Designing a minibinder against a helical surface of COQ7

This site poses a problem of mixed chemistry: a binder has to cover helices rich in leucine, alanine and tryptophan while accommodating the positively charged arginines around them. Nonpolar side chains gain from being buried only if they fit, and charged groups need either water or a partner. The target is the ubiquinone biosynthesis protein COQ7 from Pseudomonadota, and the binder is a 70-residue miniprotein with three helices.

Target sequence: MPAAWLALPLALRQELRTDHAGEAGAVMIYRGVLALARDADLRAFAQHHLQTEQQHLALIEGVVPRAQRSRLLPLWRAAGWLTGALPALFGPRAVYATIEAVETFVDTHYAAQVVMIDALPPGEVPSAAQVPALRDLLETCRLDEVAHRDDARTRRGAAPVGVVARLWAAVVGSGSAAAVRVSRHI

Starting binder: MKSREERRRELRRAVDRYVADLDAEIRRKARSGELDDDTRDFVLDNLEVVAKFMRNNADNIEFLEMFLED

Folding the sequences together gives this model.
């Protein structure tokens, strides 16, 4: 196991595992959308953001050793694919609403980790260069997810979403929270 | 060389093993207190749904490989 990984506090290692699982799932969300979406603007949206999520995944793979990644990755990938593919059957607005909900959760999750890093005592970190680089990586990912959220929100438009869409967003939010709780530990 | 049917059967068995291993690990973590009961139940219910999805699509080897490790 790399010494740099073991030098991180356990709580931060657990959060990084959730980030890896989340990015693997996010890649699959956009693949699920692309499997079923026919609308050209939606497909361009999904292709563009898929590339960003693949870049995030690669960066986080550089931090989280293979043996420390979630054992449930196939589950997270399948859940992600379904999260993208199911709303695609109902059209572009359903997808944009789904993405907005997912990225809102992800923004909060990354933001909490940046707060966690900023709160670390100076003596708990083995290398000053390691913590700033990790913080910058997480903040970069967060800002990209905020951009994805804002892009989806703009494309969804101002019209209120119906009860079914609100229920779906709650399911997506609850599922994301549960996946984070599980992937901290497996 | 392995036939397509042999590859499909191997993939199906791999999915079944993975699902069984995941189920056991989730229950173990819940017994140790690492997962609360509500989280355990939620994940196990969704694992069953995803497992059914994967098994129903087992004829499409390339599709299923997308969800398993590269």
């Amino acid at each position: 196991m790399p010494a740099a990984w073991l030098a991180l506090p356990l709580a931060l290692r657990q959060e990084l595992r959730t980030d890896h699982a989340g990015e693997a799932g996010a890649v699959m969300i956009y693949r699920g959308v692309l499997a079923l979406a026919r609308d050209a603007d939606l497909r361009a949206f999904a292709q563009h953001h898929l590339q960003t999520e693949q870049q995030h995944l690669a960066l986080i793979e550089g931090v989280v050793p293979r043996a420390q990644r979630s054992r449930l990755l196939p589950l997270w990938r399948a859940a992600g694919w379904l999260t993208g593919a199911l709303p695609a059957l109902f059209g572009p607005r359903a997808v944009y609403a789904t993405i907005e909900a997912v990225e809102t959760f992800v923004d909060t999750h990354y933001a909490a980790q940046v707060v966690m890093i900023d709160a670390l005592p100076p003596g708990e970190v083995p290398s000053a260069a390691q913590v700033p680089a990790l913080r910058d990586l997480l903040e970069t990912c967060r800002l990209d997810e905020v951009a994805h959220r804002d892009d989806a929100r703009t494309r969804r438009g101002a019209a209120p979403v119906g009860v079914v869409a609100r229920l779906w967003a709650a399911v997506v939010g609850s599922g994301s929270a549960a996946a984070v709780r599980v992937s901290r530990h497996i | 060389m392995k036939s397509r049917e042999e590859r499909r059967r191997e993939l199906r068995r791999a999915v079944d093993r993975y699902v069984a291993d995941l189920d056991a690990e989730i229950r173990r973590k819940a017994r140790s207190g690492e997962l609360d009961d509500d989280t355990r139940d939620f994940v196990l219910d969704n694992l069953e749904v995803v497992a059914k999805f994967m098994r129903n699509n087992a004829d499409n080897i390339e599709f299923l490989e997308m969800f398993l490790e590269d």

All structures and changes in binding described here are computed, not measured. Each design is made from the running best, initially the starting binder, and compared with it.

Following F53E and L68K, the target is predicted to be bound worse than by the running best. In the starting binder, Phe53 on the second helix lies against the target's Trp81 and Leu82, and Leu68 on the third rests on its Pro74. The variant has no reliable pose, so its contacts are unknown. Charges at two nonpolar contacts are probably costly to bury, though their separate effects can't be told apart.

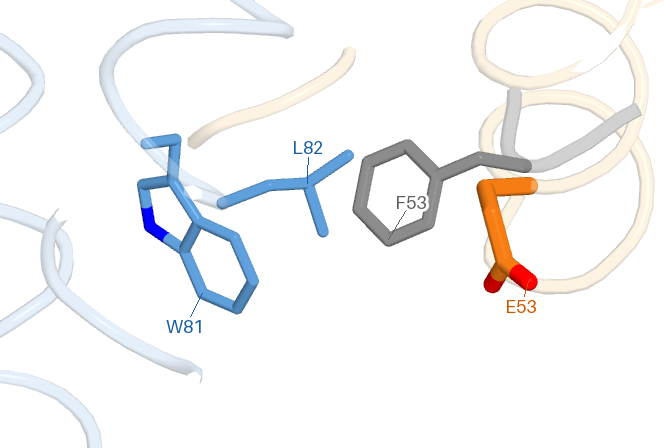
F53E beside the target's Trp81 and Leu82, with the old side chain gray, the new one orange and target residues blue. In every panel, a dashed line is a polar contact in that particular model; a bond that most other predictions lack is treated as absent in the text.

The variant with F53L and M66G gives a large loss in predicted affinity. Again the complex can't be modelled with confidence. Leucine offers less surface than the Phe53 ring to the target's Trp81 and Leu82. Glycine removes the side chain that meets the target's Met28 and may also loosen the binder's third helix. Either substitution could be responsible.

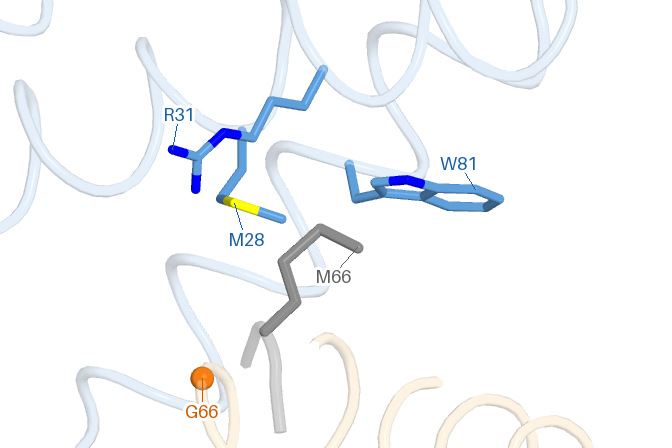
M66G with the target's Met28, Arg31 and Trp81.

With L22M on the binder, computed affinity increases greatly. Position 22, on the first helix, sits against Arg71 and Leu72 in a target loop both before and after, so the contacts alone don't explain the gain. Perhaps the longer, unbranched methionine settles more closely against the leucine and the hydrocarbon part of the arginine. This design becomes the running best.

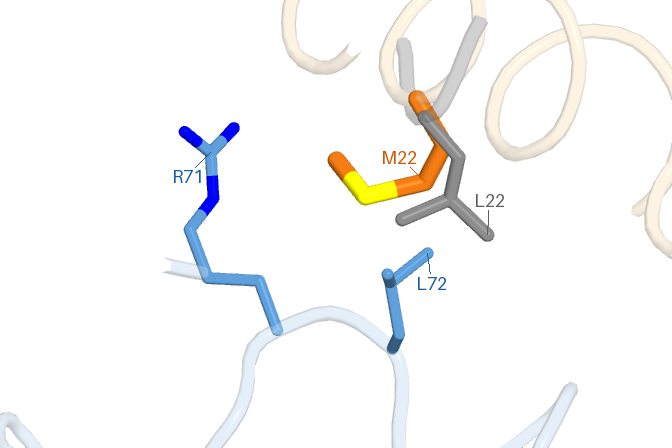
L22M with the target's Arg71 and Leu72.

Predicted affinity for the E34Q and L35M variant goes down sharply. In the loop after the binder's first helix, Glu34 leans on the target's His185 and Leu35 on its Val182, and neither replacement holds a steady contact. The binder also loses the packing of Glu25 on Ile186 and the hydrogen bonds from Lys29 to the His185 backbone and from Thr39 to Arg181. These mild-looking substitutions seem, together, to loosen the grip on the target's C-terminal end.

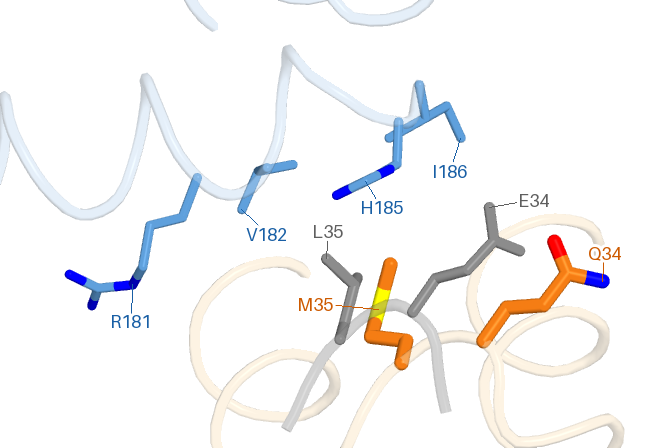
L35M and E34Q near the target's Arg181, Val182, His185 and Ile186.

The modelled interface after F53E and D70P is plausibly less stable. Glu53 fails to keep the ring's contact with the target's Trp81 and Leu82. At the binder's last residue, proline trades the aspartate's salt bridge with Arg66 for a backbone hydrogen bond to Arg77, and the binder's Met54 leaves Pro74. Both designs with Glu53 fare worse, which suggests that this nonpolar patch suits a carboxylate poorly, although neither tests it alone.

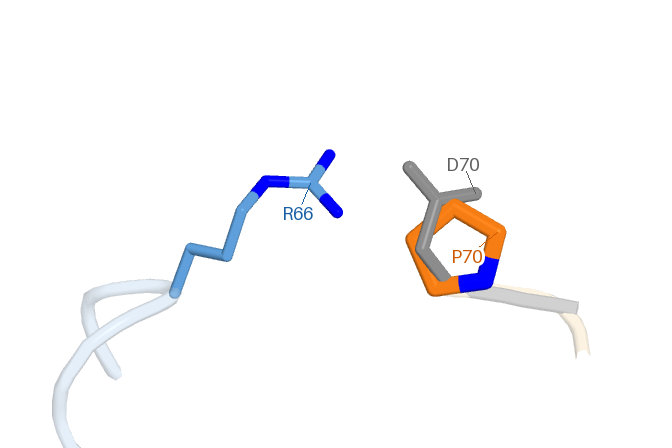
D70P with the target's Arg66.

Swapped into the running best, L35Q and L47H are predicted to impair binding severely. The binder's Leu35 had covered the target's Val182, while Leu47 on the second helix only grazed Leu75. No dependable pose emerges for the variant. More polar groups probably suit these leucine sites poorly, and Leu47 might also support the binder's own fold, but the pair leaves the blame unassigned.

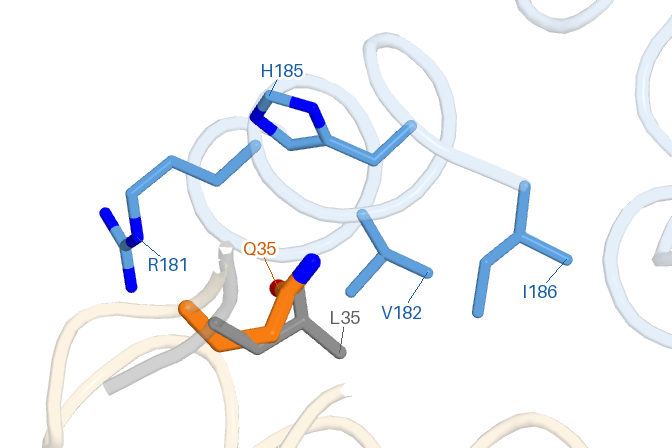
L35Q, laid onto the earlier design's pose, with the target's Arg181, Val182, His185 and Ile186.

After L68Q, the target is expected to be held less well than by the running best. Leucine covers the target's Pro74, whereas glutamine merely brushes Arg77. The binder's Met54 also comes off Pro74, and a new salt bridge from its Glu69 to the target's Arg31 is not enough to compensate. This lone substitution is good evidence that the proline ring favors a nonpolar partner at position 68.

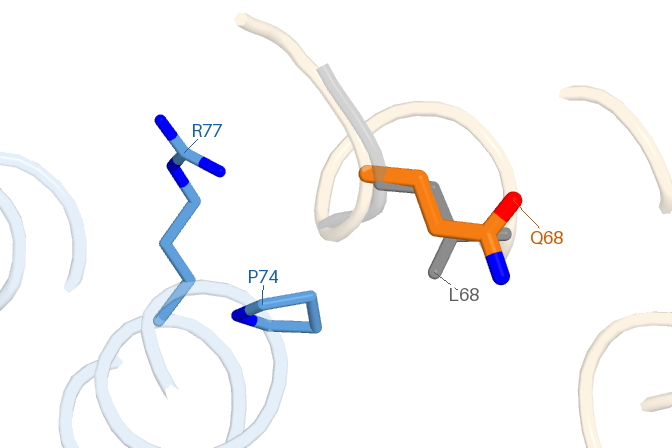
L68Q with the target's Pro74 and Arg77.

The D38G variant comes out about level in predicted affinity. Neither aspartate nor glycine at this position on the binder's second helix has a lasting contact with the target. Glycine often weakens a helix, but no cost is apparent here. The running best keeps Asp38.

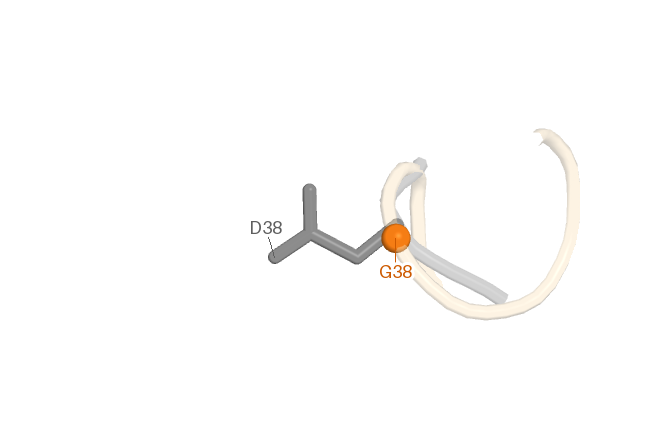
D38G, with no target residue close enough to be drawn.

With V50I on the binder, computed affinity roughly matches the running best. Both side chains, on the second helix, nestle against the target's Leu75 and Ala78. There seems to be room for the extra carbon but little reward for it, and Val50 stays.

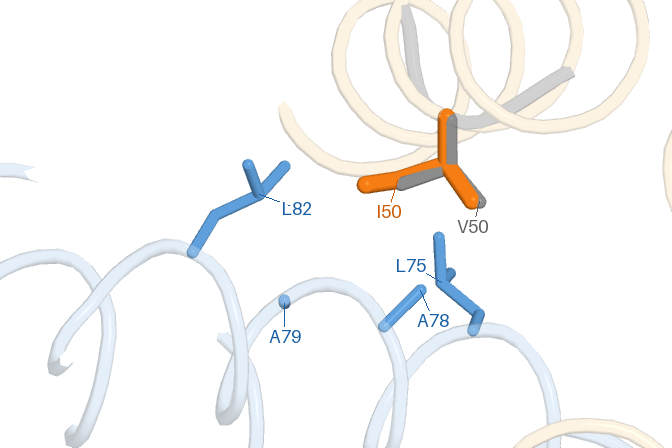
V50I among the target's Leu75, Ala78, Ala79 and Leu82.

Predicted affinity for the E25Y variant drops steeply. Glu25, on the binder's first helix, forms a salt bridge with the target's Arg71 and lies against both that residue and Ile186. Tyrosine keeps only the packing on Arg71. The binder's Lys29 lets go of His185 and Ile186, and its Glu34 leaves His185. New nonpolar contacts, from Leu35 to Ile186, Phe42 to Val182 and Val43 to Leu72, don't make up the difference. In this background the ring appears to unsettle several contacts around the target's C-terminus.

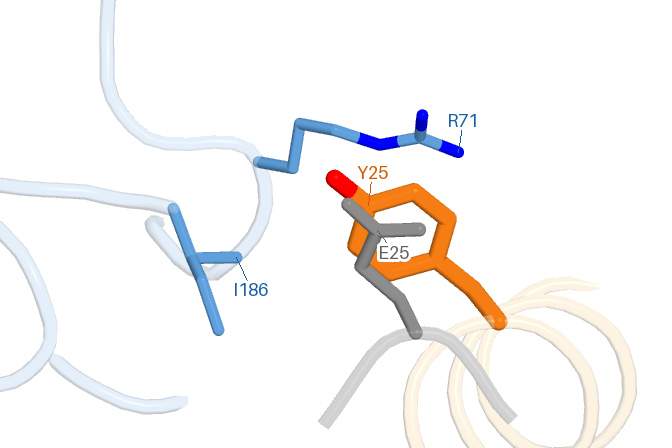
E25Y with the target's Arg71 and Ile186.

After F42W and M66D, the modelled interface is plausibly about as stable as before. Phe42, on the binder's second helix, covers the target's Gly175 and Ala178, and the larger tryptophan also reaches Trp76, Ala179 and Val182. Asp66, however, gives up methionine's contact with Met28 and only skims Arg31 and Arg77. A gain and a loss may be cancelling, or both may matter little. The pair is not carried forward.

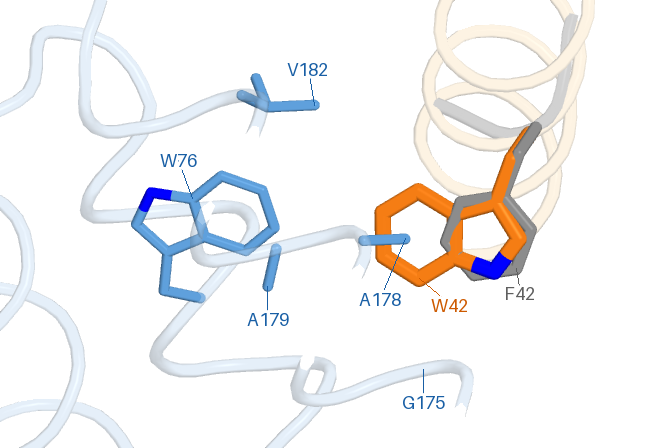
F42W with the target's Trp76, Gly175, Ala178, Ala179 and Val182.

Swapped into the running best, E69W leaves predicted binding essentially unaltered. Glu69, in the binder's tail, makes a backbone hydrogen bond to the target's Arg77, while tryptophan makes only glancing contact with that residue. Neither the bond nor the negative charge seems essential, and the added bulk finds little to cover. Glu69 is retained.

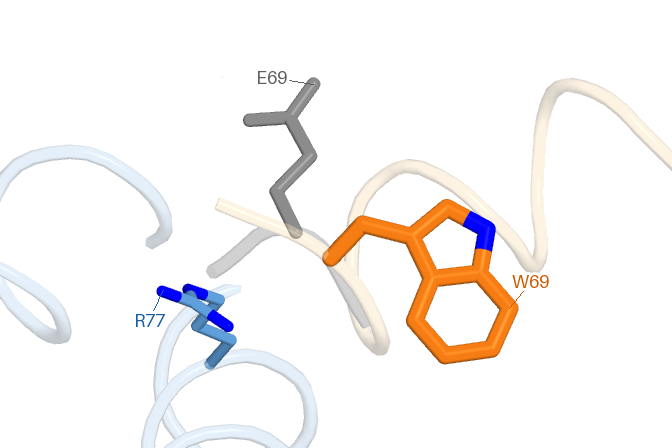
E69W beside the target's Arg77.

Following F63L and E69R, the target is predicted to be bound better than by the running best. Leu63, on the third helix, meets the target's Trp81 as phenylalanine did, and Arg69 preserves the backbone hydrogen bond to Arg77. Farther away, the binder's Tyr18 gains a hydrogen bond to the Leu75 backbone, while Met54 loses Pro74. An arginine near another arginine is no obvious advantage, so a small shift in the binder's seating may be the cause. Neither substitution can be credited alone, and both are carried forward.

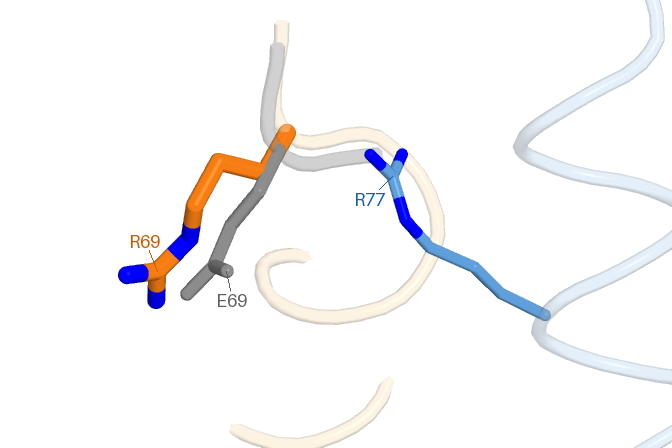
E69R beside the target's Arg77.

The variant with F42W and N46L gives a gain in predicted affinity. Trp42 again spreads across the target's Trp76, Gly175, Ala178, Ala179 and Val182, where the small glycine and alanines presumably leave room for a broad ring. One helical turn along, Asn46 had hardly reached Leu75, but leucine sits against both Leu75 and Ala79. The binder's Tyr18 also picks up Leu72. Fuller burial of a nonpolar surface is the likely reason, though neither substitution is tested alone. This design is the new running best.

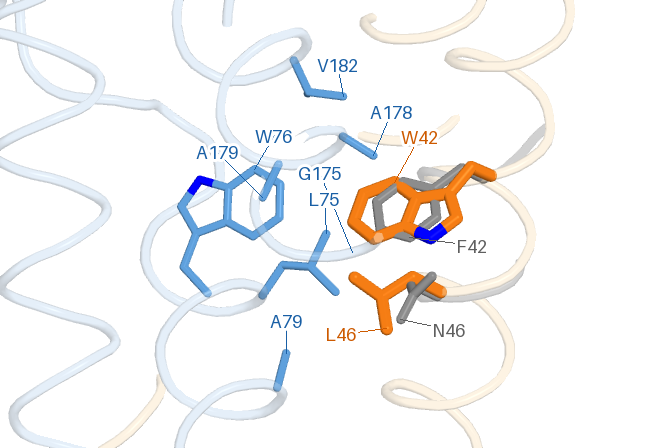
F42W and N46L with the target's Leu75, Trp76, Ala79, Gly175, Ala178, Ala179 and Val182.

With E25Y and R69W on the binder, computed affinity is about matched to the running best. Tyr25 again lacks the salt bridge to the target's Arg71, but this time stays against Ile186 too. Trp69 drops the backbone bond to Arg77, and also removes a positive charge from beside it. The binder's Ile26 gains Leu72, Leu35 gains Ile186, and Asp70 pairs with Arg31. Meanwhile Tyr18 loses Leu72 and its bond to Leu75, and Lys29 loses its bond to His185. The cost of E25Y evidently depends on the surrounding sequence, so the salt bridge can't be called indispensable. Neither substitution is kept.

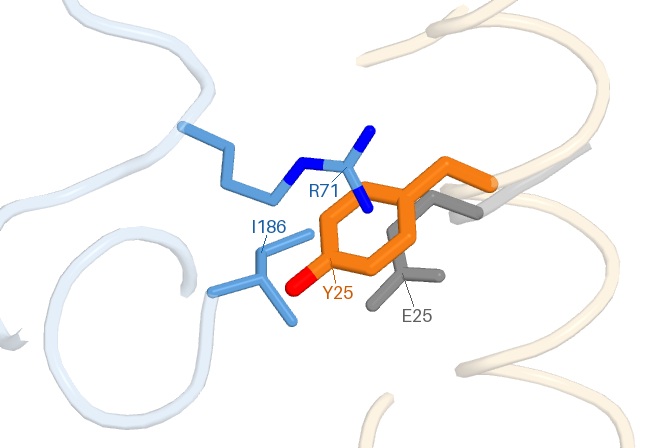
E25Y with the target's Arg71 and Ile186.

Predicted affinity for the L46M and L68E variant goes down. Met46 only brushes the target's Leu75 and Ala79, and Glu68 abandons Pro74 without finding a steady partner. The binder's Met66 gains Trp81, but Trp42 loses Val182, and the hydrogen bonds from Tyr18 to Leu75 and from the Phe67 backbone to Arg77 disappear. The result fits the other polar replacements of Leu68, though methionine may share the blame.

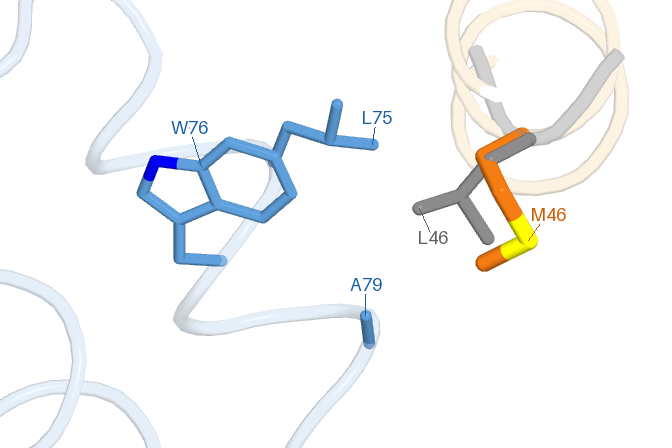
L46M with the target's Leu75, Trp76 and Ala79.

The modelled interface after Y18R and R69K is plausibly as stable as before. Tyr18, on the first helix, hydrogen-bonds to the backbone of the target's Arg71 and Leu75 and lies on Leu72 and Pro74, whereas arginine keeps only Pro74. Lys69 retains the backbone bond to Arg77. The binder's Met22 shifts from Arg71 to Pro74, Ile26 meets Leu72, Leu47 meets Leu75, and Glu34 loses its backbone bond to His185. The new packing may offset the lost bonds. The running best is unchanged.

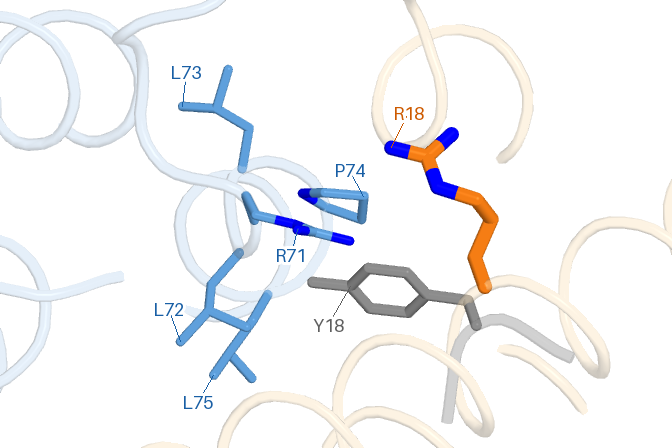
Y18R with the target's Arg71, Leu72, Leu73, Pro74 and Leu75.

The best design overall carries L22M, F42W, N46L, F63L and E69R. Its interface is modelled with confidence, and it is predicted to bind far better than the starting binder.

Final binder: MKSREERRRELRRAVDRYVADMDAEIRRKARSGELDDDTRDWVLDLLEVVAKFMRNNADNIELLEMFLRD

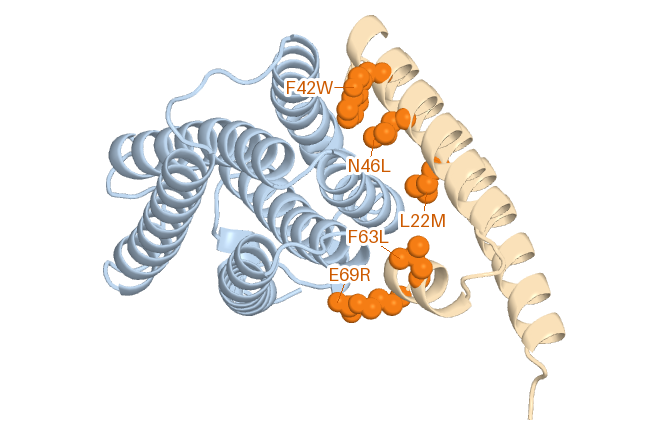
The final complex, with the target pale blue, the binder pale orange and side chains that differ from the start shown as orange spheres.

For this target, the predictions favor well-fitted nonpolar side chains along the center of the interface. The clearest single cases are methionine at binder position 22, against the target's Arg71 and Leu72, and leucine at 68, on Pro74. Trp42 and Leu46 are favored as a pair over the surface from Leu75 to Val182, as are Leu63 and Arg69. Valine or isoleucine serves at 50. Phe53 on the target's Trp81 and Leu82 and the Glu34 and Leu35 loop near His185 look worth preserving, although they change only in paired substitutions. Phe67 spans the target's Met28, Arg77, Ala78 and Trp81 but is never varied.

At the edges, the predictions leave more freedom at binder positions 38 and 69, and glutamate is the safer choice at 25. They argue against polar or charged side chains at 68 and, less directly, at 35 and 53, and they give reason for caution with glycine at 66. Extra bulk appears useful only where the target offers a nonpolar surface for it to cover.